Client: The target is the circadian clock protein KaiB from Chitinophaga, possibly just one domain of it.

Target sequence: MKGVHAEDNTIGVTNDDSGSAEYSLRLFISGASANSAKAVLNLISVCDTYIKGRYALEVIDIFQDHELAQKEHITAVPSLIIKTPLSAKTLVGNMSNCQKILQELRLTT

My starting antibody Fv: VH: QVQLQQPGSELVRPGASVKLSCKASGYSLEFSTVHWVKQRPGQGLEWIGNIFPLIGRTNYNEKFKRKATLTVDTSSNTAYMELSSLTSEDSAVYFCTVKSASYWGQGTSVTVSS VL: DVVMTQTPLSLPVSLGDQASISCRSSQSVEDSFGRTYLHWYLQKPGQSPKLLIYKVSNRESGVPDRFSGSGSGTDFTLKISRVEAEDLGVYFCSQSVLNRLTFGGGTKLEIK

In silico complex, binder last:
């Protein structure tokens, strides 16, 4: 079945309407579960603390867009893809490890 | 089957406020951005803003930032838009839409009558 | 915000004709992951808009194959290969980059 609504839940905020953000984030989740909600909340908390106004976060439910998850080689959820001009990185888990997220955003050493 | 239920019409006085509802069924709003769109008779479509229900984060078209307030009650799966300080320019049909504007409510016709 | 400019504003046709509608964006509607957020809708009188084409060229379920979308960069086109009576109405393009929506001014497809 293909009438696909590749879910386009971009949450982040930029300070202008240029259509781009310094940090592009995709968080893959498995439906509207407690684990999914925790991952979203943890990630937003970190991003709003350290990169507020400088990110775009897209939340993707793999049950609604499994083809994108396959393309990105997502084998576990929740998973986060972080894309900056320099790199793309993947983190797995409920995003509870703030220090790991900060490392991948290149905000700590 | 996704459905967005909106009341058909609202008649309000100038200077008052109105709170429009958009009740979803067959679909949970919690992780899905809800957009609101205005259409005056015979006119195009004008984006008002959106809300991401899980955290209540809103984004507004600057034109509507002092006019509209978006909220969601996730326990009732219902999105709301409050329009304040109504004038005749606010007479329009207001749609809610979800899933990247793939599903639309039927719209609420708001008439501001002096 | 991204400004969407549609042409023509009115498109009179005979049934069976090919129709072509242009949409131009004031800036790129592609995100950092390479997805292009350009969509087409049909709105009939008294109804809400109905999605026809999403992300440039993908037909929504139930949309006849006589509808096709194409384009890149800032220039996009909707084509109807053989106009039928049910195709009459107002067509809108839209963009949804960063979940901020803007719409073209509309193109009225009507009988000559």

Where is the site?

Consultant: It spans the target's long N-terminal loop, a helix bearing A37, V40, L41, I44 and D48, and strands that include S24, R26 and E58. Numbering runs sequentially along each chain, without an antibody scheme. Every structure and binding effect here is a computed prediction, not a measurement.

Client: What does light R35P do?

Consultant: R35, in CDR-L1, forms salt bridges with target E58 and D65 but lies near the like-charged R26. Predicted binding is about the same. Proline makes no steady contact, so the lost attraction and the relieved repulsion may cancel. The starting design stays.

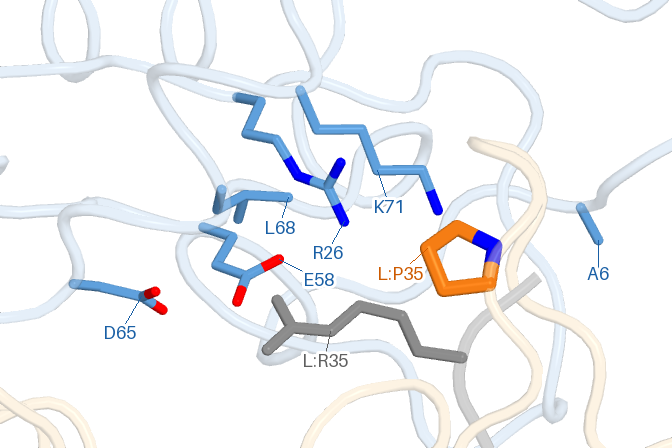
Light R35P near target R26, E58 and D65, with the old side chain gray, the new one orange and target residues blue. These views use one predicted model apiece and draw its polar contacts as dashes; the description keeps to bonds found in a majority of the models.

Client: And heavy S102V with light S32T?

Consultant: Heavy S102, in CDR-H3, grazes target H5, while light S32 hydrogen-bonds to target S24. The variant is expected to bind much as before, so neither edit is kept. The pose shifts and valine only brushes target E7. Threonine preserves the hydroxyl and the S24 bond, adding a backbone bond to target K83.

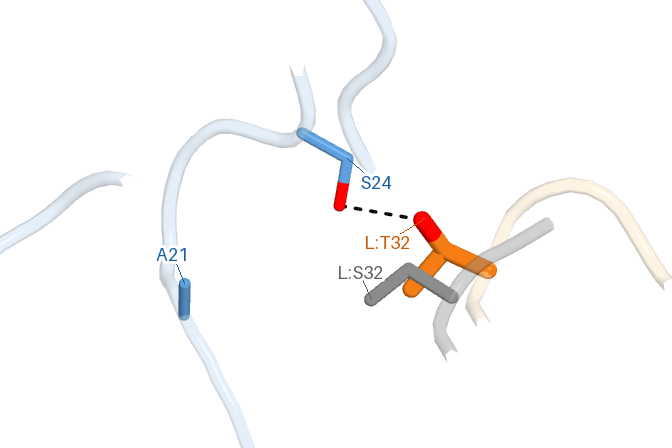
Light S32T beside target A21 and S24.

Client: What about heavy L54F?

Consultant: L54, in CDR-H2, rests against A37, V40 and L41 on the target helix. No real change in binding is expected. Phenylalanine covers the same residues, suggesting that either hydrophobic side chain serves. Leucine stays.

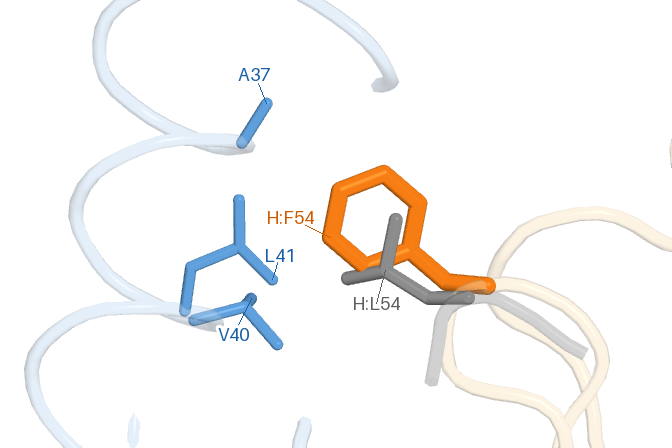
Heavy L54F with target A37, V40 and L41.

Client: Suppose heavy Y27G comes with heavy I55Q?

Consultant: Y27, in CDR-H1, just reaches target Q64, and I55 lies against target I44. Predicted binding holds level, and both edits are dropped. Glycine has no steady contact, while glutamine meets target L41 and I44, probably using its methylene groups in place of isoleucine's.

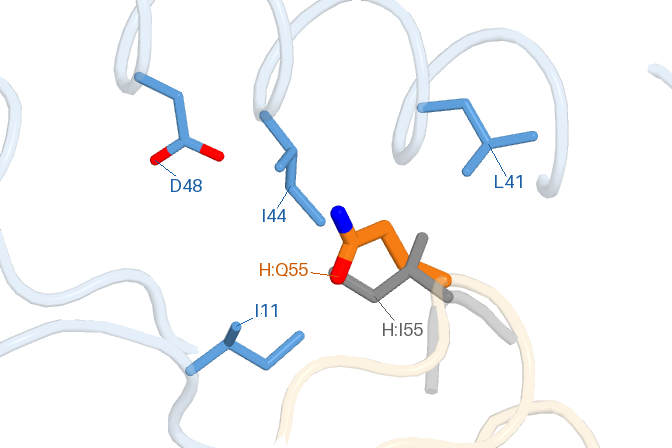
Heavy I55Q among target I11, L41, I44 and D48.

Client: How does light F33I fare?

Consultant: F33, in CDR-L1, lies across target S24, L25, R26 and K83. The variant is expected to be neither a stronger nor a weaker binder, and is set aside. Isoleucine retains only K83, and heavy Y27 settles against target Q64. The contacts don't explain why losing the ring costs so little.

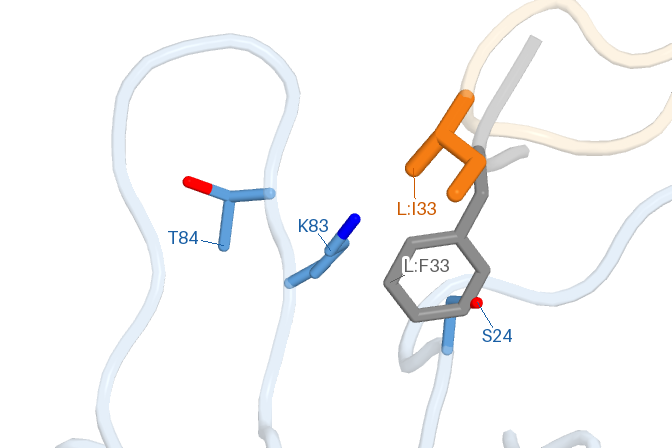
Light F33I near target S24, K83 and T84, with the old binder laid onto the new pose.

Client: And heavy L54W together with light L98T?

Consultant: Heavy L54 sits on the helix at target A37, V40 and L41, and light L98, in CDR-L3, touches target G19. This is expected to be a far weaker binder, so it is discarded. No reliable pose emerges. Tryptophan may be too bulky where phenylalanine fits, or threonine may remove useful hydrophobic contact; the pair cannot be separated.

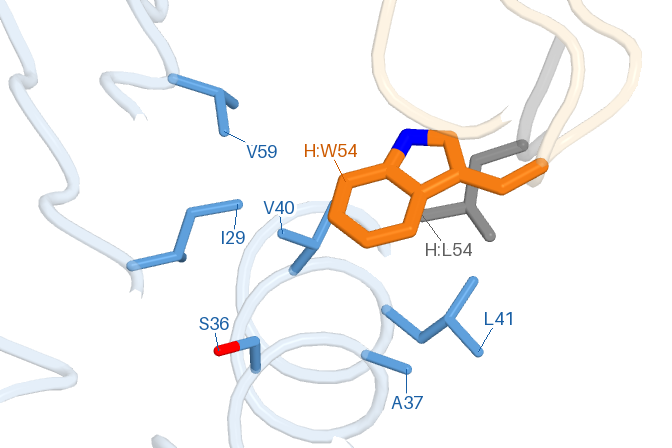
Heavy L54W with target I29, A37, V40 and L41.

Client: What happens with light D31S?

Consultant: D31, in CDR-L1, sits close to another negative charge, target E58. Expected binding is essentially unchanged. Serine has no steady contact, and the repulsion it removes is probably mild. Aspartate remains.

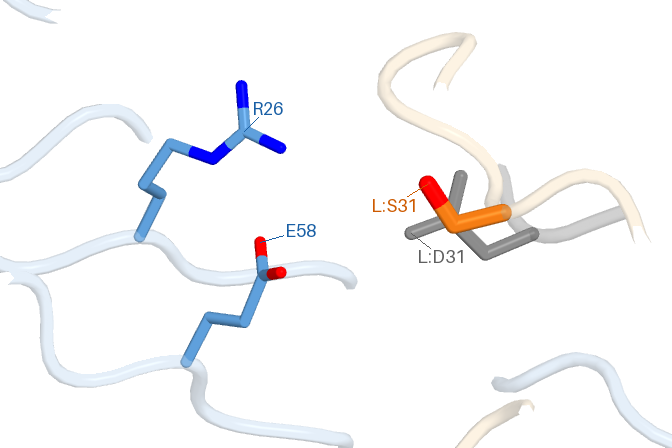
Light D31S near target R26 and E58.

Client: What of heavy F31W?

Consultant: F31, in CDR-H1, contacts target I29, A32, S36, A37 and V40, and its backbone hydrogen-bonds to target N9. The prediction is a comparable binder, so the edit is not adopted. Tryptophan covers the same patch, but the N9 bond goes and heavy L54 loses target A37. A larger ring seems to buy nothing.

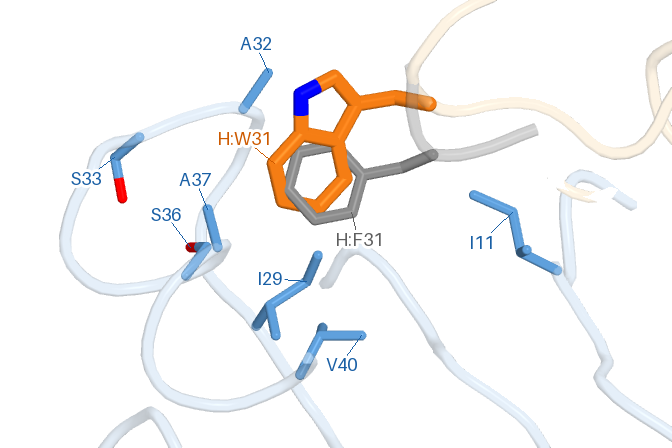
Heavy F31W with target I29, A32, S36, A37 and V40.

Client: How about heavy I55F plus light F33S?

Consultant: Heavy I55 leans on target I44, and light F33 covers target S24, L25, R26 and K83. A much weaker binder is expected, and both edits are rejected. The complex has no dependable pose. Phenylalanine might crowd the helix, or serine might leave the strands uncovered, but neither can be blamed alone.

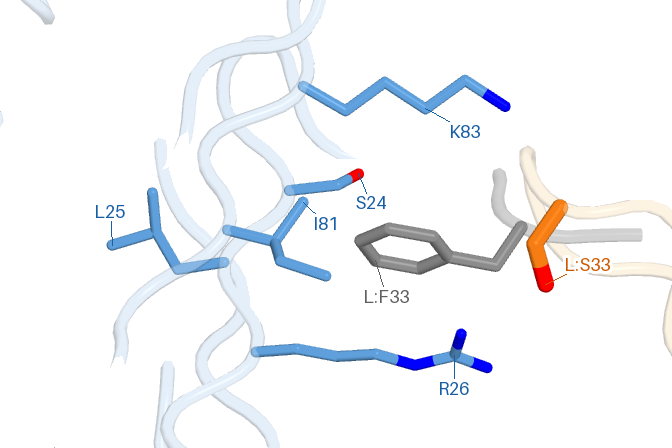
Light F33S by target S24, R26 and K83, with the variant laid onto the earlier design's pose.

Client: And light N99G?

Consultant: N99, in CDR-L3, rests on target T10 and hydrogen-bonds to its backbone. Binding is predicted to stay about where it is, and asparagine is retained. Glycine only skims target D8 and T10, while heavy S100 picks up target A6. The lost bond appears dispensable.

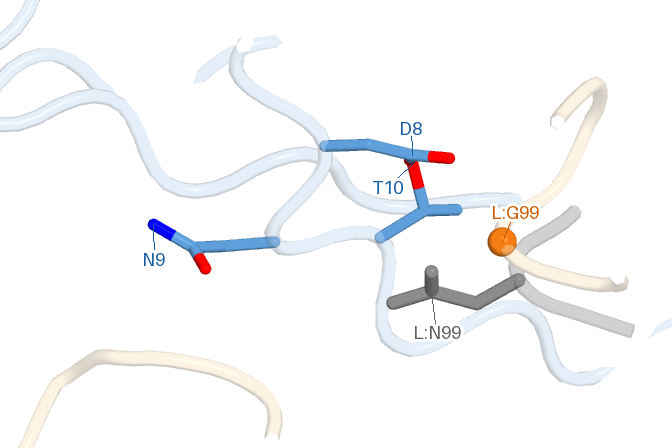
Light N99G alongside target D8, N9 and T10.

Client: What does heavy R57G do?

Consultant: R57, in CDR-H2, makes a salt bridge with target D48 and a hydrogen bond to target Y55. The variant is expected to be a far weaker binder, so arginine stays. No trustworthy pose is found. Since this edit stands alone, R57 looks like an anchor: glycine can make neither side-chain interaction and may also loosen the loop.

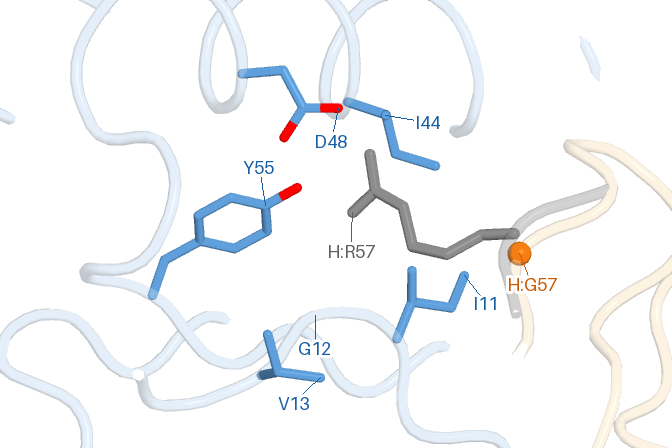
Heavy R57G with target I44, D48 and Y55.

Client: What about light Y37K and light Y54T together?

Consultant: Y37, in CDR-L1, lightly touches target D8 and E58, and framework Y54 brushes target K2, G3 and V4. Predicted binding hardly differs, so the pair is left behind. Lysine forms a salt bridge with D8, and threonine grazes target H5. A charge pair on a flexible loop may barely repay the cost of shedding water.

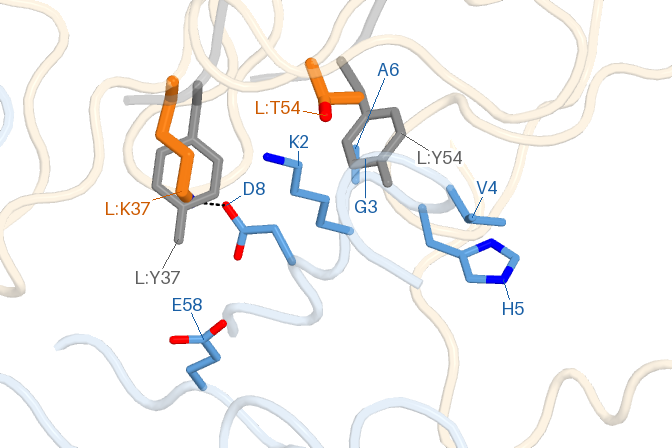
Light Y54T and Y37K near target G3, V4, H5 and D8.

Client: And light E60S?

Consultant: E60, in CDR-L2, has only glancing contact with target G3 and H5. An equivalent binder is expected. Serine still skims G3, and light N99 loses its bond to the target T10 backbone. The position seems peripheral, and the starting design remains the best design so far.

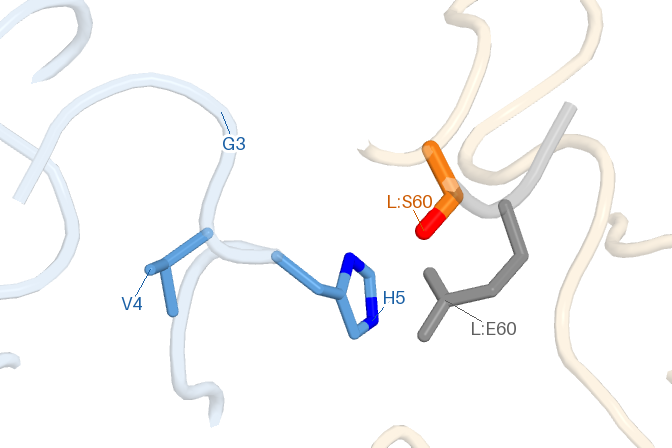
Light E60S beside target G3, V4 and H5.

Client: How do heavy S102A and light F33W fare?

Consultant: Heavy S102 just meets target H5, while light F33 spans target S24, L25, R26 and K83. This variant is expected to be a stronger binder and becomes the best design so far, carrying both edits forward. Alanine has no steady contact, while tryptophan keeps the old partners and adds target I81. Its broader ring plausibly covers the strands better, though neither edit is tested alone.

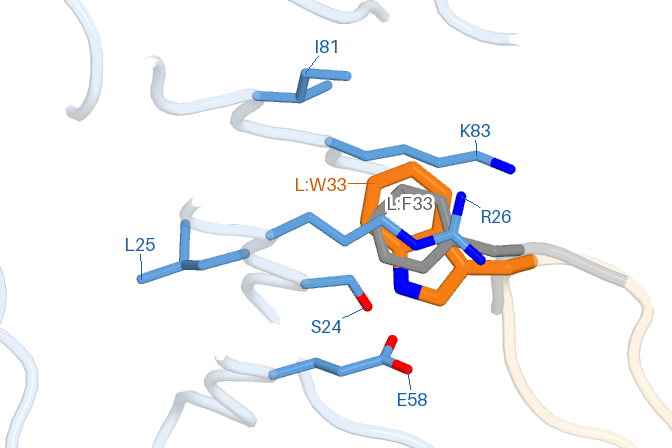
Light F33W with target S24, L25, R26, I81 and K83.

Client: From there, what about heavy Y27T with light L98F?

Consultant: In this design heavy Y27 hydrogen-bonds to target E7, and light L98 grazes target T10, T14 and A56. Expected binding is on a par with the best design so far, which stands. Threonine loses the bond, while phenylalanine nestles against target T14, S20 and A56. The loss and gain may offset each other.

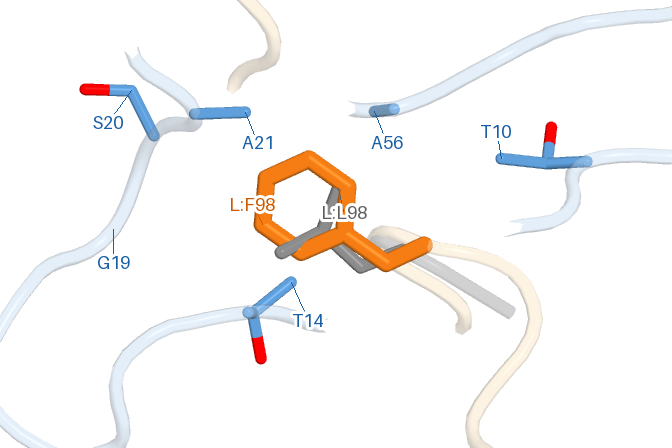
Light L98F among target T14, S20 and A56.

Client: And light W33L with light N99R?

Consultant: W33 covers target S24, L25, R26, I81 and K83, and N99 touches target T10 and bonds to its backbone. The pair is expected to make a much weaker binder and is not kept. Arginine preserves the T10 contacts, but leucine holds only S24 and K83, and neighboring light S32 loses its bonds to both. Reduced strand coverage is a plausible cause. However, isoleucine is tolerated here in the starting design, and arginine may contribute.

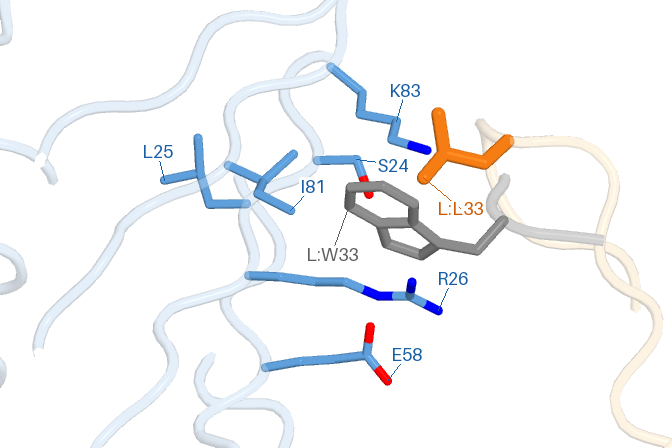
Light W33L with target S24, R26, I81 and K83.

Client: What does heavy F31N do?

Consultant: F31 here lies against target I29, A32, S36 and A37, with its backbone bonded to target N9. A stronger binder is expected, making this the best design so far. Asparagine keeps N9 and A32 and adds hydrogen bonds to target D61 and Q64, while heavy I55 gains target A37. The amide probably satisfies polar neighbors that neither phenylalanine nor tryptophan engages, outweighing the lost packing.

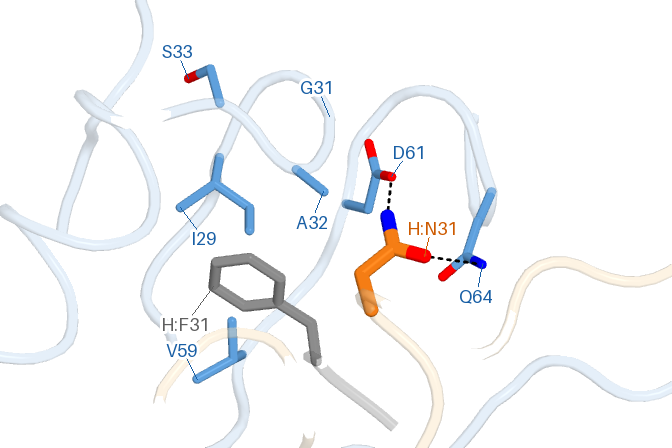
Heavy F31N with target A32, D61 and Q64.

Client: Which design comes out best overall?

Consultant: The one carrying heavy F31N, heavy S102A and light F33W. It is expected to be a far stronger binder than the start, with moderate confidence in the modelled interface.

Final sequences: VH: QVQLQQPGSELVRPGASVKLSCKASGYSLENSTVHWVKQRPGQGLEWIGNIFPLIGRTNYNEKFKRKATLTVDTSSNTAYMELSSLTSEDSAVYFCTVKSAAYWGQGTSVTVSS VL: DVVMTQTPLSLPVSLGDQASISCRSSQSVEDSWGRTYLHWYLQKPGQSPKLLIYKVSNRESGVPDRFSGSGSGTDFTLKISRVEAEDLGVYFCSQSVLNRLTFGGGTKLEIK

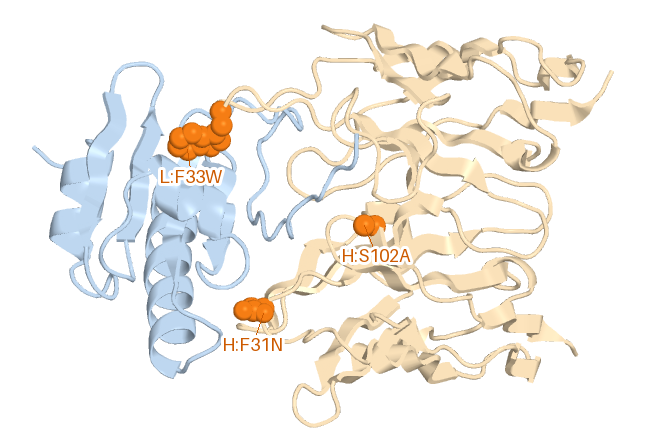
The whole final complex, with the target pale blue, the binder pale orange and side chains that differ from the start as orange spheres.

Client: So what does this target want from a binder?

Consultant: The predictions favor arginine at heavy 57, paired with target D48, and a small polar amide at heavy 31, reaching target D61 and Q64. Heavy 54 and 55 cover the hydrophobic helix face, where leucine and isoleucine suffice. On the strands, they favor tryptophan at light 33, over target R26, I81 and K83, although its gain comes together with alanine at heavy 102. Heavy T33, K99 and S100 hold the target's N-terminal loop, largely through hydrogen bonds involving backbone.

Changing charges at light 31, 35, 37 or 60 brings little predicted benefit. Avoid glycine at heavy 57, and be wary of the pairs expected to bind far more weakly: heavy L54W with light L98T, heavy I55F with light F33S, and light W33L with light N99R. Each either adds bulk against the helix, shrinks the side chain over the strands, or does both.